The starting design is a 126-residue nanobody modelled against a bacterial OmpA-like peptidoglycan-associated protein. Every pose and binding outcome described here is computed, and none comes from an experiment. Residues are numbered sequentially along each chain, without an antibody numbering scheme.

Target: MEAAQARTTQPLTRIEVNGHTDTSGPARYNQGLSERRAAAVAAELVRLGVPRHEIVTRGLGQTQPMVPTPDNTREPQNRRVEIVLR

Starting nanobody: QVQLQESGGGLVQAGGSLRLSCAASGGARSLVIKAWFRQAPGKAREFAAGINWLNGRTDYEDSVKGRFTISRDNAKNTMYLQMNSLKPEDTAVYYCAAQTYVNEGGPGPIELYKYWGKGTQVTVSS

Predicted complex (target, then binder):
């Protein structure tokens, strides 16, 4: 019925907002930080007129660096939020 | 899709001013980091000015600092480049561009800019 179809039908998410950190600091802390970064960018997108239901946020912590570094390394380019249009 | 459209280019005498506009459509979300690049004849495309929507930070290439001002009108989803005290060396095609990243490392290399306008010609005569 309607409820089963709604749960199995993926909402059409057009925007992913993925937060990232560098490798400085503990991984658990960086996971939370990446989630907060993604949320802040998503909130700004909503302020700019993007419907909230089109946005999915994720924190990826330090697991997907843009610039490879050793562990425990500050890298401003890895401290980033990526916006992916789907 | 994200689309960027420049306007406001033209011919101007040295010492004059122009204001370029970059209207965005299709998704304001992809335009948090936006920049102007320029390409003079026979030269590589180079960063001129950039703006970060989240914190309002602006960055400028040294040769334009003090003469060019980047700004944004959020209601119109439009970025501007006010160019004052123009010199013949400013002659170039000016492109607006946007990244899909927001980072603490400044405007970043040209390779991070995924969306580009078609460009608008600025010609400064002596």
């Amino acid at each position: 019925m309607e409820a089963a179809q709604a749960r199995t039908t993926q909402p059409l998410t057009r925007i992913e907002v993925n937060g990232h950190t560098d490798t400085s600091g503990p991984a658990r802390y960086n996971q939370g930080l990446s989630e907060r970064r993604a949320a802040a960018v998503a909130a700004e997108l909503v302020r700019l007129g993007v419907p909230r239901h089109e946005i999915v946020t994720r924190g990826l912590g330090q697991t997907q660096p843009m610039v490879p570094t050793p562990d425990n390394t500050r890298e401003p380019q890895n401290r980033r939020v990526e916006i992916v249009l789907r | 899709q994200v689309q960027l459209q420049e306007s406001g280019g033209g011919l101007v005498q040295a010492g004059g001013s122009l204001r370029l506009s970059c209207a965005a459509s299709g998704g304001a979300r992809s335009l948090v980091i936006k920049a102007w690049f320029r390409q003079a004849p026979g030269k590589a495309r180079e960063f001129a000015a950039g703006i970060n929507w989240l914190n309002g930070r602006t960055d400028y290439e040294d040769s334009v600092k003090g003469r060019f001002t980047i700004s944004r009108d959020n209601a119109k989803n439009t970025m501007y480049l006010q160019m004052n005290s123009l010199k013949p060396e400013d002659t170039a095609v000016y492109y607006c561009a946007a990244q899909t990243y927001v980072n603490e490392g400044g405007p970043g290399p040209i390779e991070l800019y995924k969306y580009w306008g078609k460009g608008t010609q600025v010609t400064v005569s002596s």

The nanobody's CDR3 runs along a target strand, with backbone hydrogen bonds from Thr100, Val102 and Glu104 to target Ile83, Val81 and Arg79, respectively. Glu104 also forms salt bridges with target Arg37 and Arg79, and Tyr101 hydrogen-bonds to target Glu82. In CDR1, Arg29 lies on target Ile15, Val50 and Leu85, while Trp53 and Leu54 of CDR2 and framework Asn74 rest against a target helix. Each mutant is built on and compared with the baseline, the best design so far.

L112H replaces a CDR3 leucine that rests on target Met66. The mutant scores above the starting design and becomes the baseline. His112 keeps that contact, while in CDR1 Arg29 gains a hydrogen bond to the backbone of target Leu48 and Leu31 meets target Leu85. The benefit may come from a small shift of the whole nanobody.

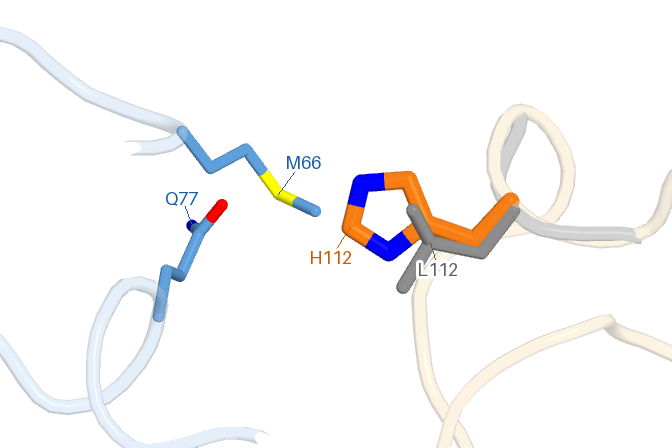
L112H near target Met66 and Gln77, with the old binder laid onto the new pose, the old side chain gray, the new one orange and target residues blue. Throughout, dashed lines are the polar contacts of just the one model drawn; only those that persist from model to model count as bonds in the text.

V102K changes the CDR3 valine whose backbone pairs with target Val81. It is predicted to be damaging, and the mutant cannot be placed reliably on the target. Valine favors an extended strand, and a long, charged lysine probably suits this pairing less well.

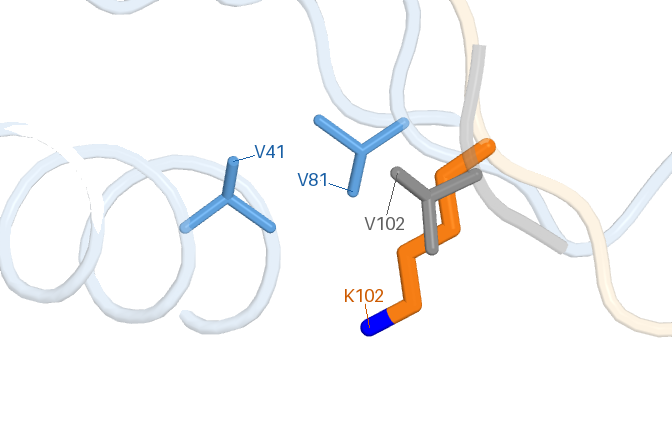
V102K with target Val41 and Val81.

L54V shortens the CDR2 leucine lying against Val41 and Glu44 of the target helix. The result is a predicted loss, with no dependable pose. Valine may lack the reach to cover the helix surface.

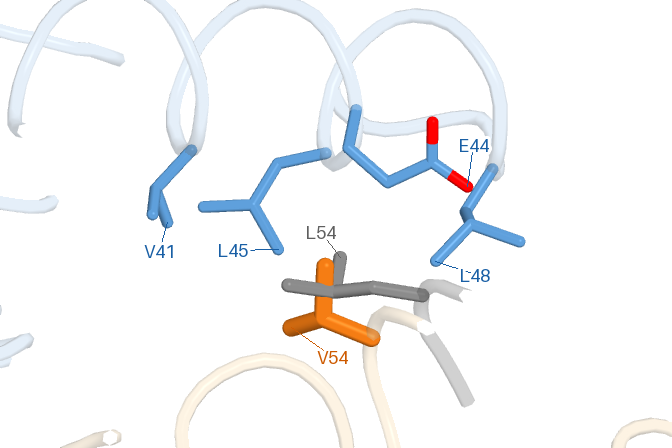
L54V with target Val41, Glu44, Leu45 and Leu48.

L31F and V102Y put aromatic rings at the CDR1 contact with target Leu85 and at the position paired with target Val81. Together they score below the baseline. Phe31 touches target Ile83 as well as Leu85 and Tyr102 keeps the backbone bond, but Arg29 leaves target Val50. Added bulk may be the problem, though neither mutation can be singled out.

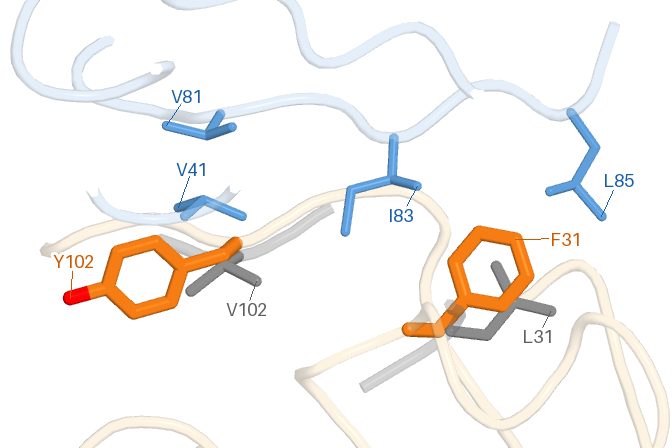
L31F and V102Y with target Val41, Val81, Ile83 and Leu85.

G26A adds a methyl group to a CDR1 glycine that makes no lasting contact with the target. It is predicted to be tolerated, without a gain, and is not kept. Ala26 also stays clear of the target, although Ser30 now touches target Leu45.

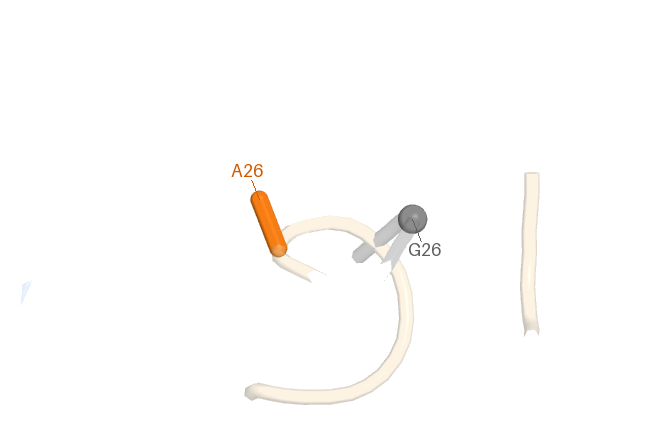
G26A, with the old binder laid onto the new pose and no target residue near enough to draw.

V102D and E104Y alter the residue paired with target Val81 and the glutamate that bridges target Arg37 and Arg79. The mutant scores far below the baseline, and its placement is uncertain. Aspartate is a poor strand former and tyrosine cannot make salt bridges, so either or both could be responsible.

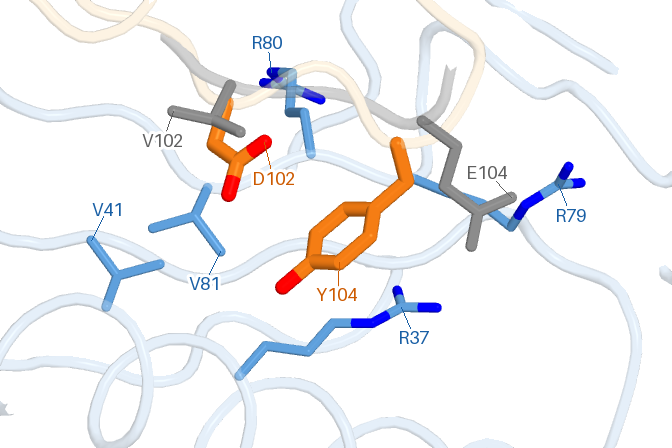
V102D and E104Y with target Arg37, Val41, Arg79, Arg80 and Val81.

R29Y removes the CDR1 arginine that touches target Val50 and bonds to the backbone of target Leu48. The mutant scores level with the baseline, which stands. Tyr29 lies on target Ile15 and Val50, Ser30 and Val32 reach target Ile83, and Asn103 meets target Gln77, but Leu31 leaves target Leu85. These exchanges appear to cancel.

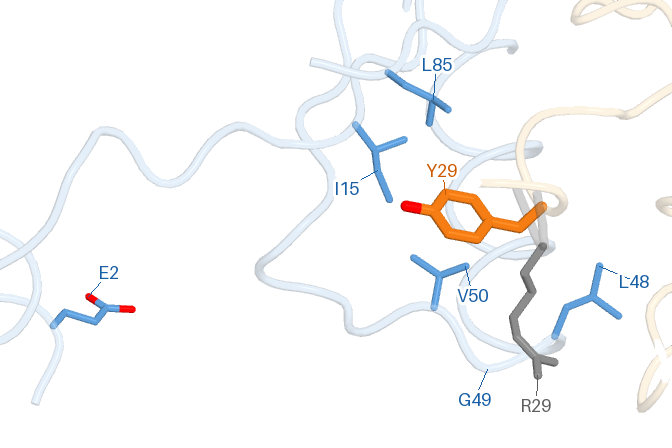
R29Y with target Ile15, Leu48, Val50 and Leu85.

G27R places a long, charged side chain on a CDR1 glycine that only grazes target Leu85. It is expected neither to help nor to hurt, and is set aside. Arg27 contacts target Thr13 and Leu85 and bonds to the backbone of target Arg14 and Arg86, while Arg29 loses its bond to target Leu48. Extra contacts evidently need not improve the prediction.

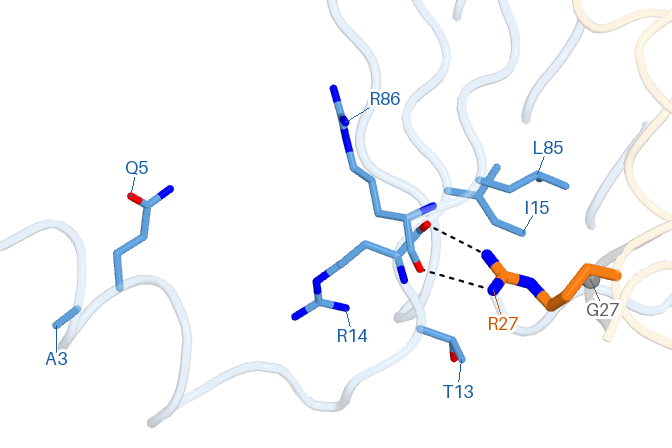
G27R with target Thr13, Arg14, Leu85 and Arg86.

G26Q puts a larger, polar residue at the CDR1 glycine that sits off the interface. The prediction is essentially unchanged, and so is the baseline. Gln26 finds no stable partner, which probably explains the tolerance. Elsewhere, Ser30 meets target Leu45 and Glu104 loses its salt bridge to target Arg37.

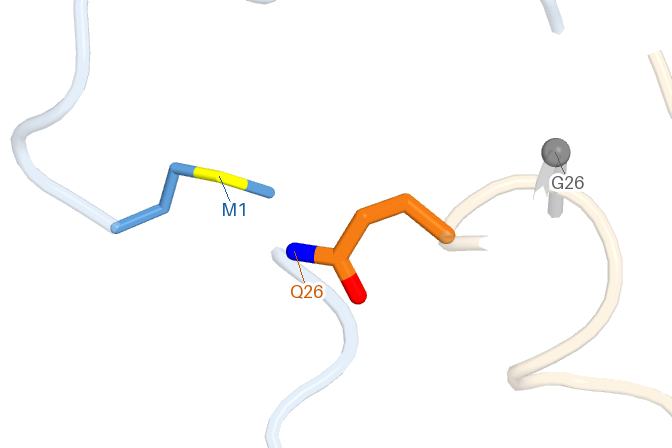
G26Q near target Met1, with the old binder laid onto the new pose.

N103S and G105A change a CDR3 asparagine resting on target Arg80 and a glycine with no consistent contact. The pair is predicted to be advantageous, and both mutations enter the baseline. Ser103 touches target Gln77 and Arg80, Ala105 covers target Pro76 and Gln77, and Glu104 also reaches that proline, while Arg29 leaves target Val50. Small side chains seem to let the loop settle closer, but the credit cannot be divided between them.

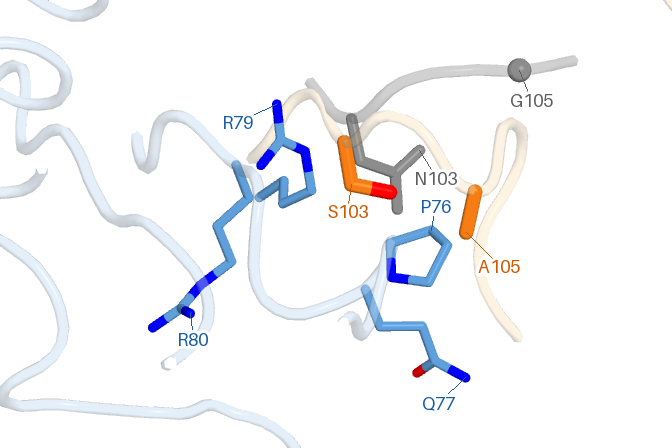
N103S and G105A with target Pro76, Gln77, Arg79 and Arg80.

T100P and E104P introduce prolines at the residue paired with target Ile83 and at the glutamate engaging target Arg37, Pro76 and Arg79. This combination is expected to hurt. Pro100 retains a backbone bond, but Pro104 only brushes target Arg79. Ser103 bonds to that arginine's backbone while leaving target Gln77 and Arg80, and Ala105 also leaves Gln77. Losing both the charge and the backbone NH at position 104 is a plausible cause, although T100P may contribute.

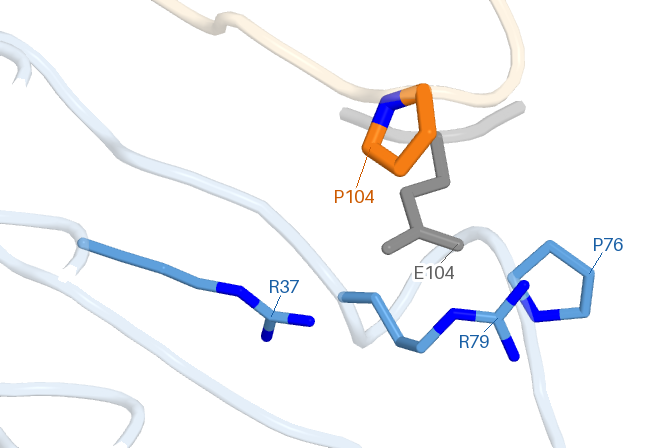
E104P with target Arg37, Pro76 and Arg79.

R29F and S103W replace the arginine bonded to target Leu48 and the serine against target Gln77 and Arg80. A large predicted loss follows. Phe29 rests on target Val50 and Trp103 adds target Met66, but Glu104 and Ala105 lose target Pro76 and Leu54 loses target Val41. The tryptophan may prop CDR3 away from the surface, though this pair alone cannot establish that.

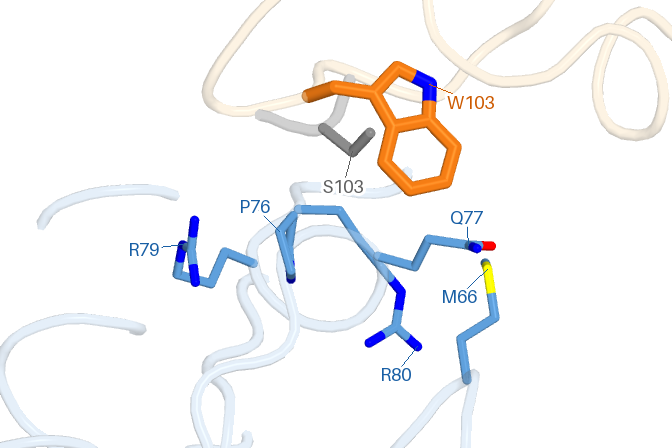
S103W with target Met66, Pro76, Gln77, Arg79 and Arg80.

S30A removes the hydroxyl from a CDR1 serine lying on target Ile15. The mutant scores far above the baseline and replaces it. Ala30 keeps the contact, framework Val2 reaches target Leu85, and Tyr101 leaves target Arg80. These modest shifts hardly explain the size of the gain, but a methyl group probably suits this hydrophobic patch better than a hydroxyl, which is costly to bury.

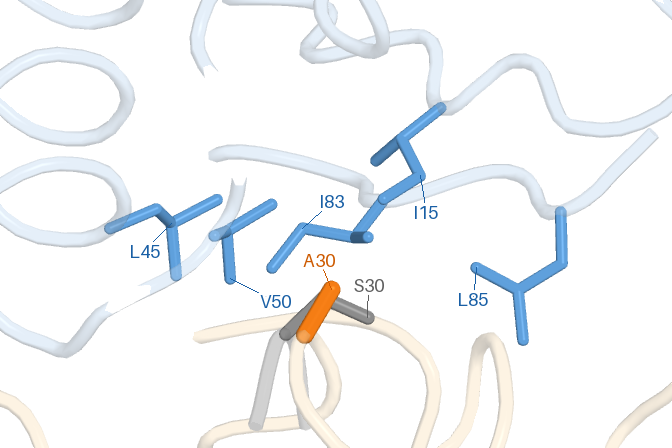
S30A with target Ile15, Leu45, Val50, Ile83 and Leu85.

Y101F removes the hydroxyl from the CDR3 tyrosine lying on target Met66 and Glu82. It is predicted to be highly damaging. Phe101 keeps both contacts and adds target Arg80, so packing does not account for the loss. The hydroxyl may suit these charged surroundings, although the starting design's hydrogen bond to target Glu82 is not evident in the baseline.

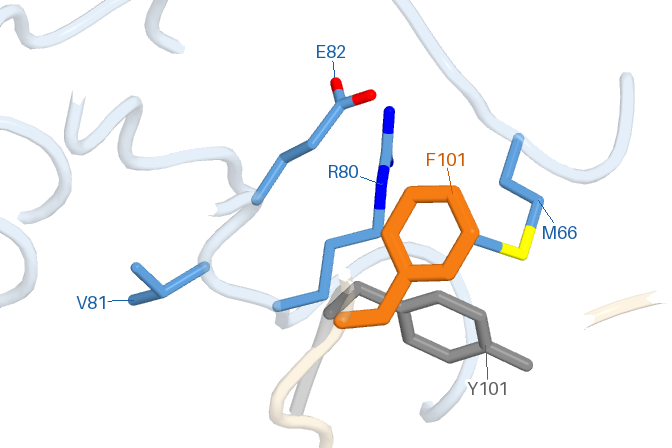
Y101F with target Met66, Arg80, Val81 and Glu82.

E104D shortens the acidic residue that engages target Arg37, Pro76 and Arg79. It is predicted to be tolerated but brings no gain, so glutamate stays. Asp104 keeps both salt bridges and the backbone bond to target Arg79, and adds one to target Pro76. Charge appears to matter more here than length.

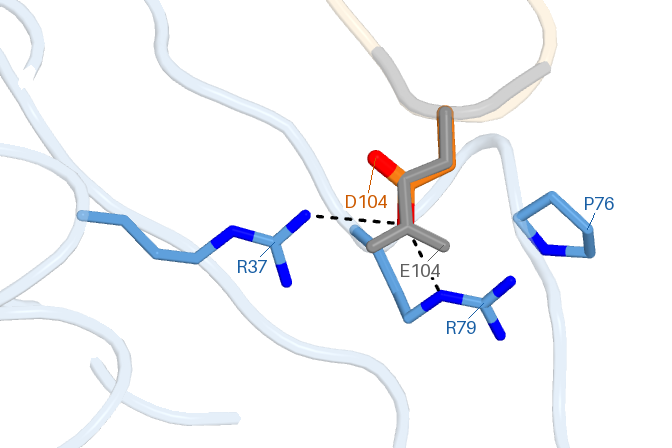
E104D with target Arg37, Pro76 and Arg79.

S103W, now alone, enlarges the serine against target Gln77 and Arg80. The mutant scores far below the baseline. Trp103 and His112 gain contact with target Met66 and Tyr101 with target Arg80, but Glu104 loses target Pro76 and Ala105 loses target Gln77. Tryptophan thus suffices for a large predicted loss, probably by displacing its neighbors.

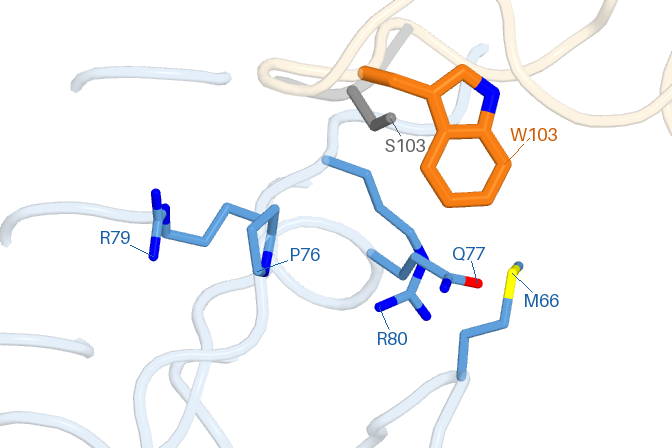
S103W with target Met66, Pro76, Gln77, Arg79 and Arg80.

T100N and Y101F change the threonine paired with target Ile83 and the tyrosine on target Met66 and Glu82. The outcome is a predicted loss. Both new residues preserve those contacts, which therefore offer no explanation. Y101F is the likely cause given its effect alone, though the drop here is smaller.

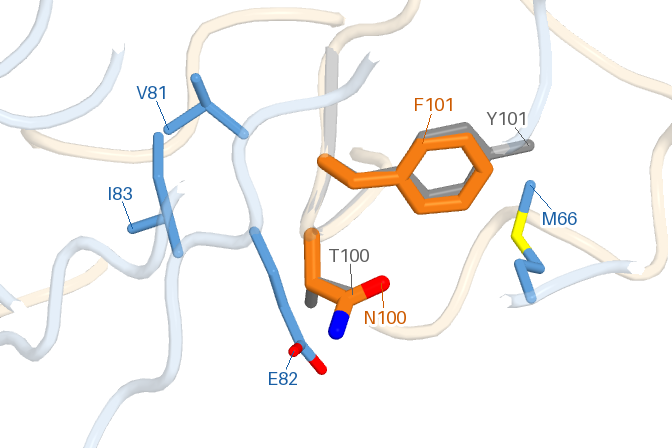
T100N and Y101F with target Met66, Val81, Glu82 and Ile83.

Y101F and E104D together alter the ring on target Met66 and Glu82 and the acid facing target Arg37 and Arg79. They are expected to hurt severely. Phe101 adds target Arg80, but Asp104 holds no lasting contact and Ser103 leaves target Gln77. The single mutants point to Y101F, and aspartate may keep its salt bridges only when the rest of the loop is well seated.

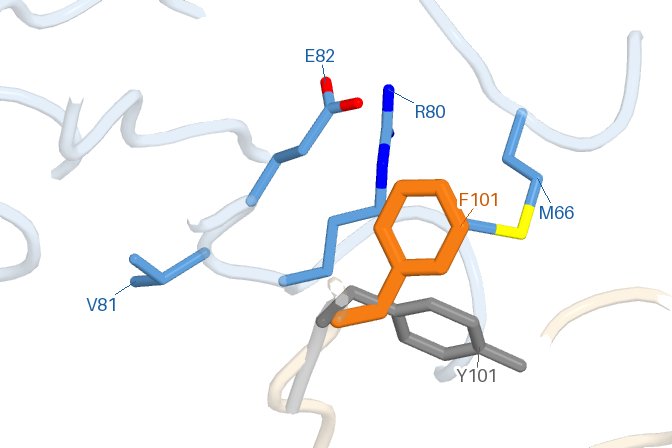
Y101F with target Met66, Arg80, Val81 and Glu82.

L31R puts a charge in place of the CDR1 leucine that now covers target Ile83 and Leu85. It is predicted to be strongly damaging. Arg31 contacts target Leu48 instead, Ala30 loses target Ile15 and Val2 loses target Leu85. Arg29 moves onto those two residues, and Tyr101 touches target Arg80. The hydrophobic patch probably rejects the charge, rearranging CDR1.

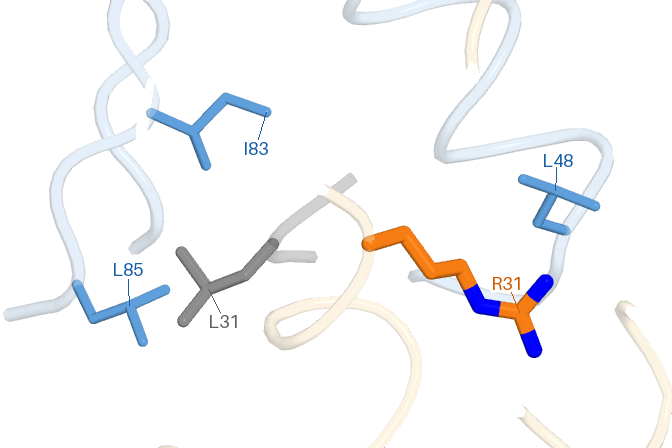
L31R with target Leu48, Ile83 and Leu85.

The best design carries S30A, N103S, G105A and L112H. It scores far above the starting design, and its interface is modelled with confidence.

Final nanobody: QVQLQESGGGLVQAGGSLRLSCAASGGARALVIKAWFRQAPGKAREFAAGINWLNGRTDYEDSVKGRFTISRDNAKNTMYLQMNSLKPEDTAVYYCAAQTYVSEAGPGPIEHYKYWGKGTQVTVSS

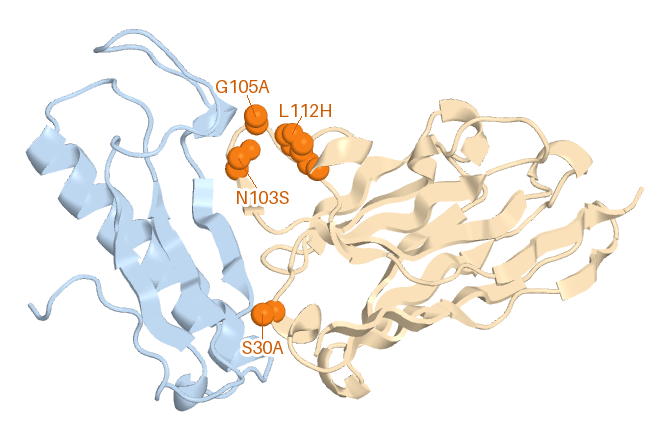
The whole final complex, with the target pale blue, the binder pale orange and side chains that differ from the start as orange spheres.

The predictions favor a binder that pairs its CDR3 backbone with target Arg79, Val81 and Ile83, keeping Thr100 and a strand-forming Val102. They favor Tyr101 over phenylalanine beside target Met66 and Glu82, and an acidic residue at 104 facing target Arg37 and Arg79. Small residues at 103 and 105, tested as a pair, suit the surface around target Pro76 and Gln77, and histidine is preferred to leucine at 112. Nonpolar Ala30 and Leu31 suit the patch of target Ile15, Ile83 and Leu85, and Leu54 suits the helix, while the substitutions tried alone at binder positions 26, 27 and 29 make little difference. The predictions argue against charge at 31 or 102, tryptophan at 103, a shorter side chain at 54, and combinations that remove the acid at 104.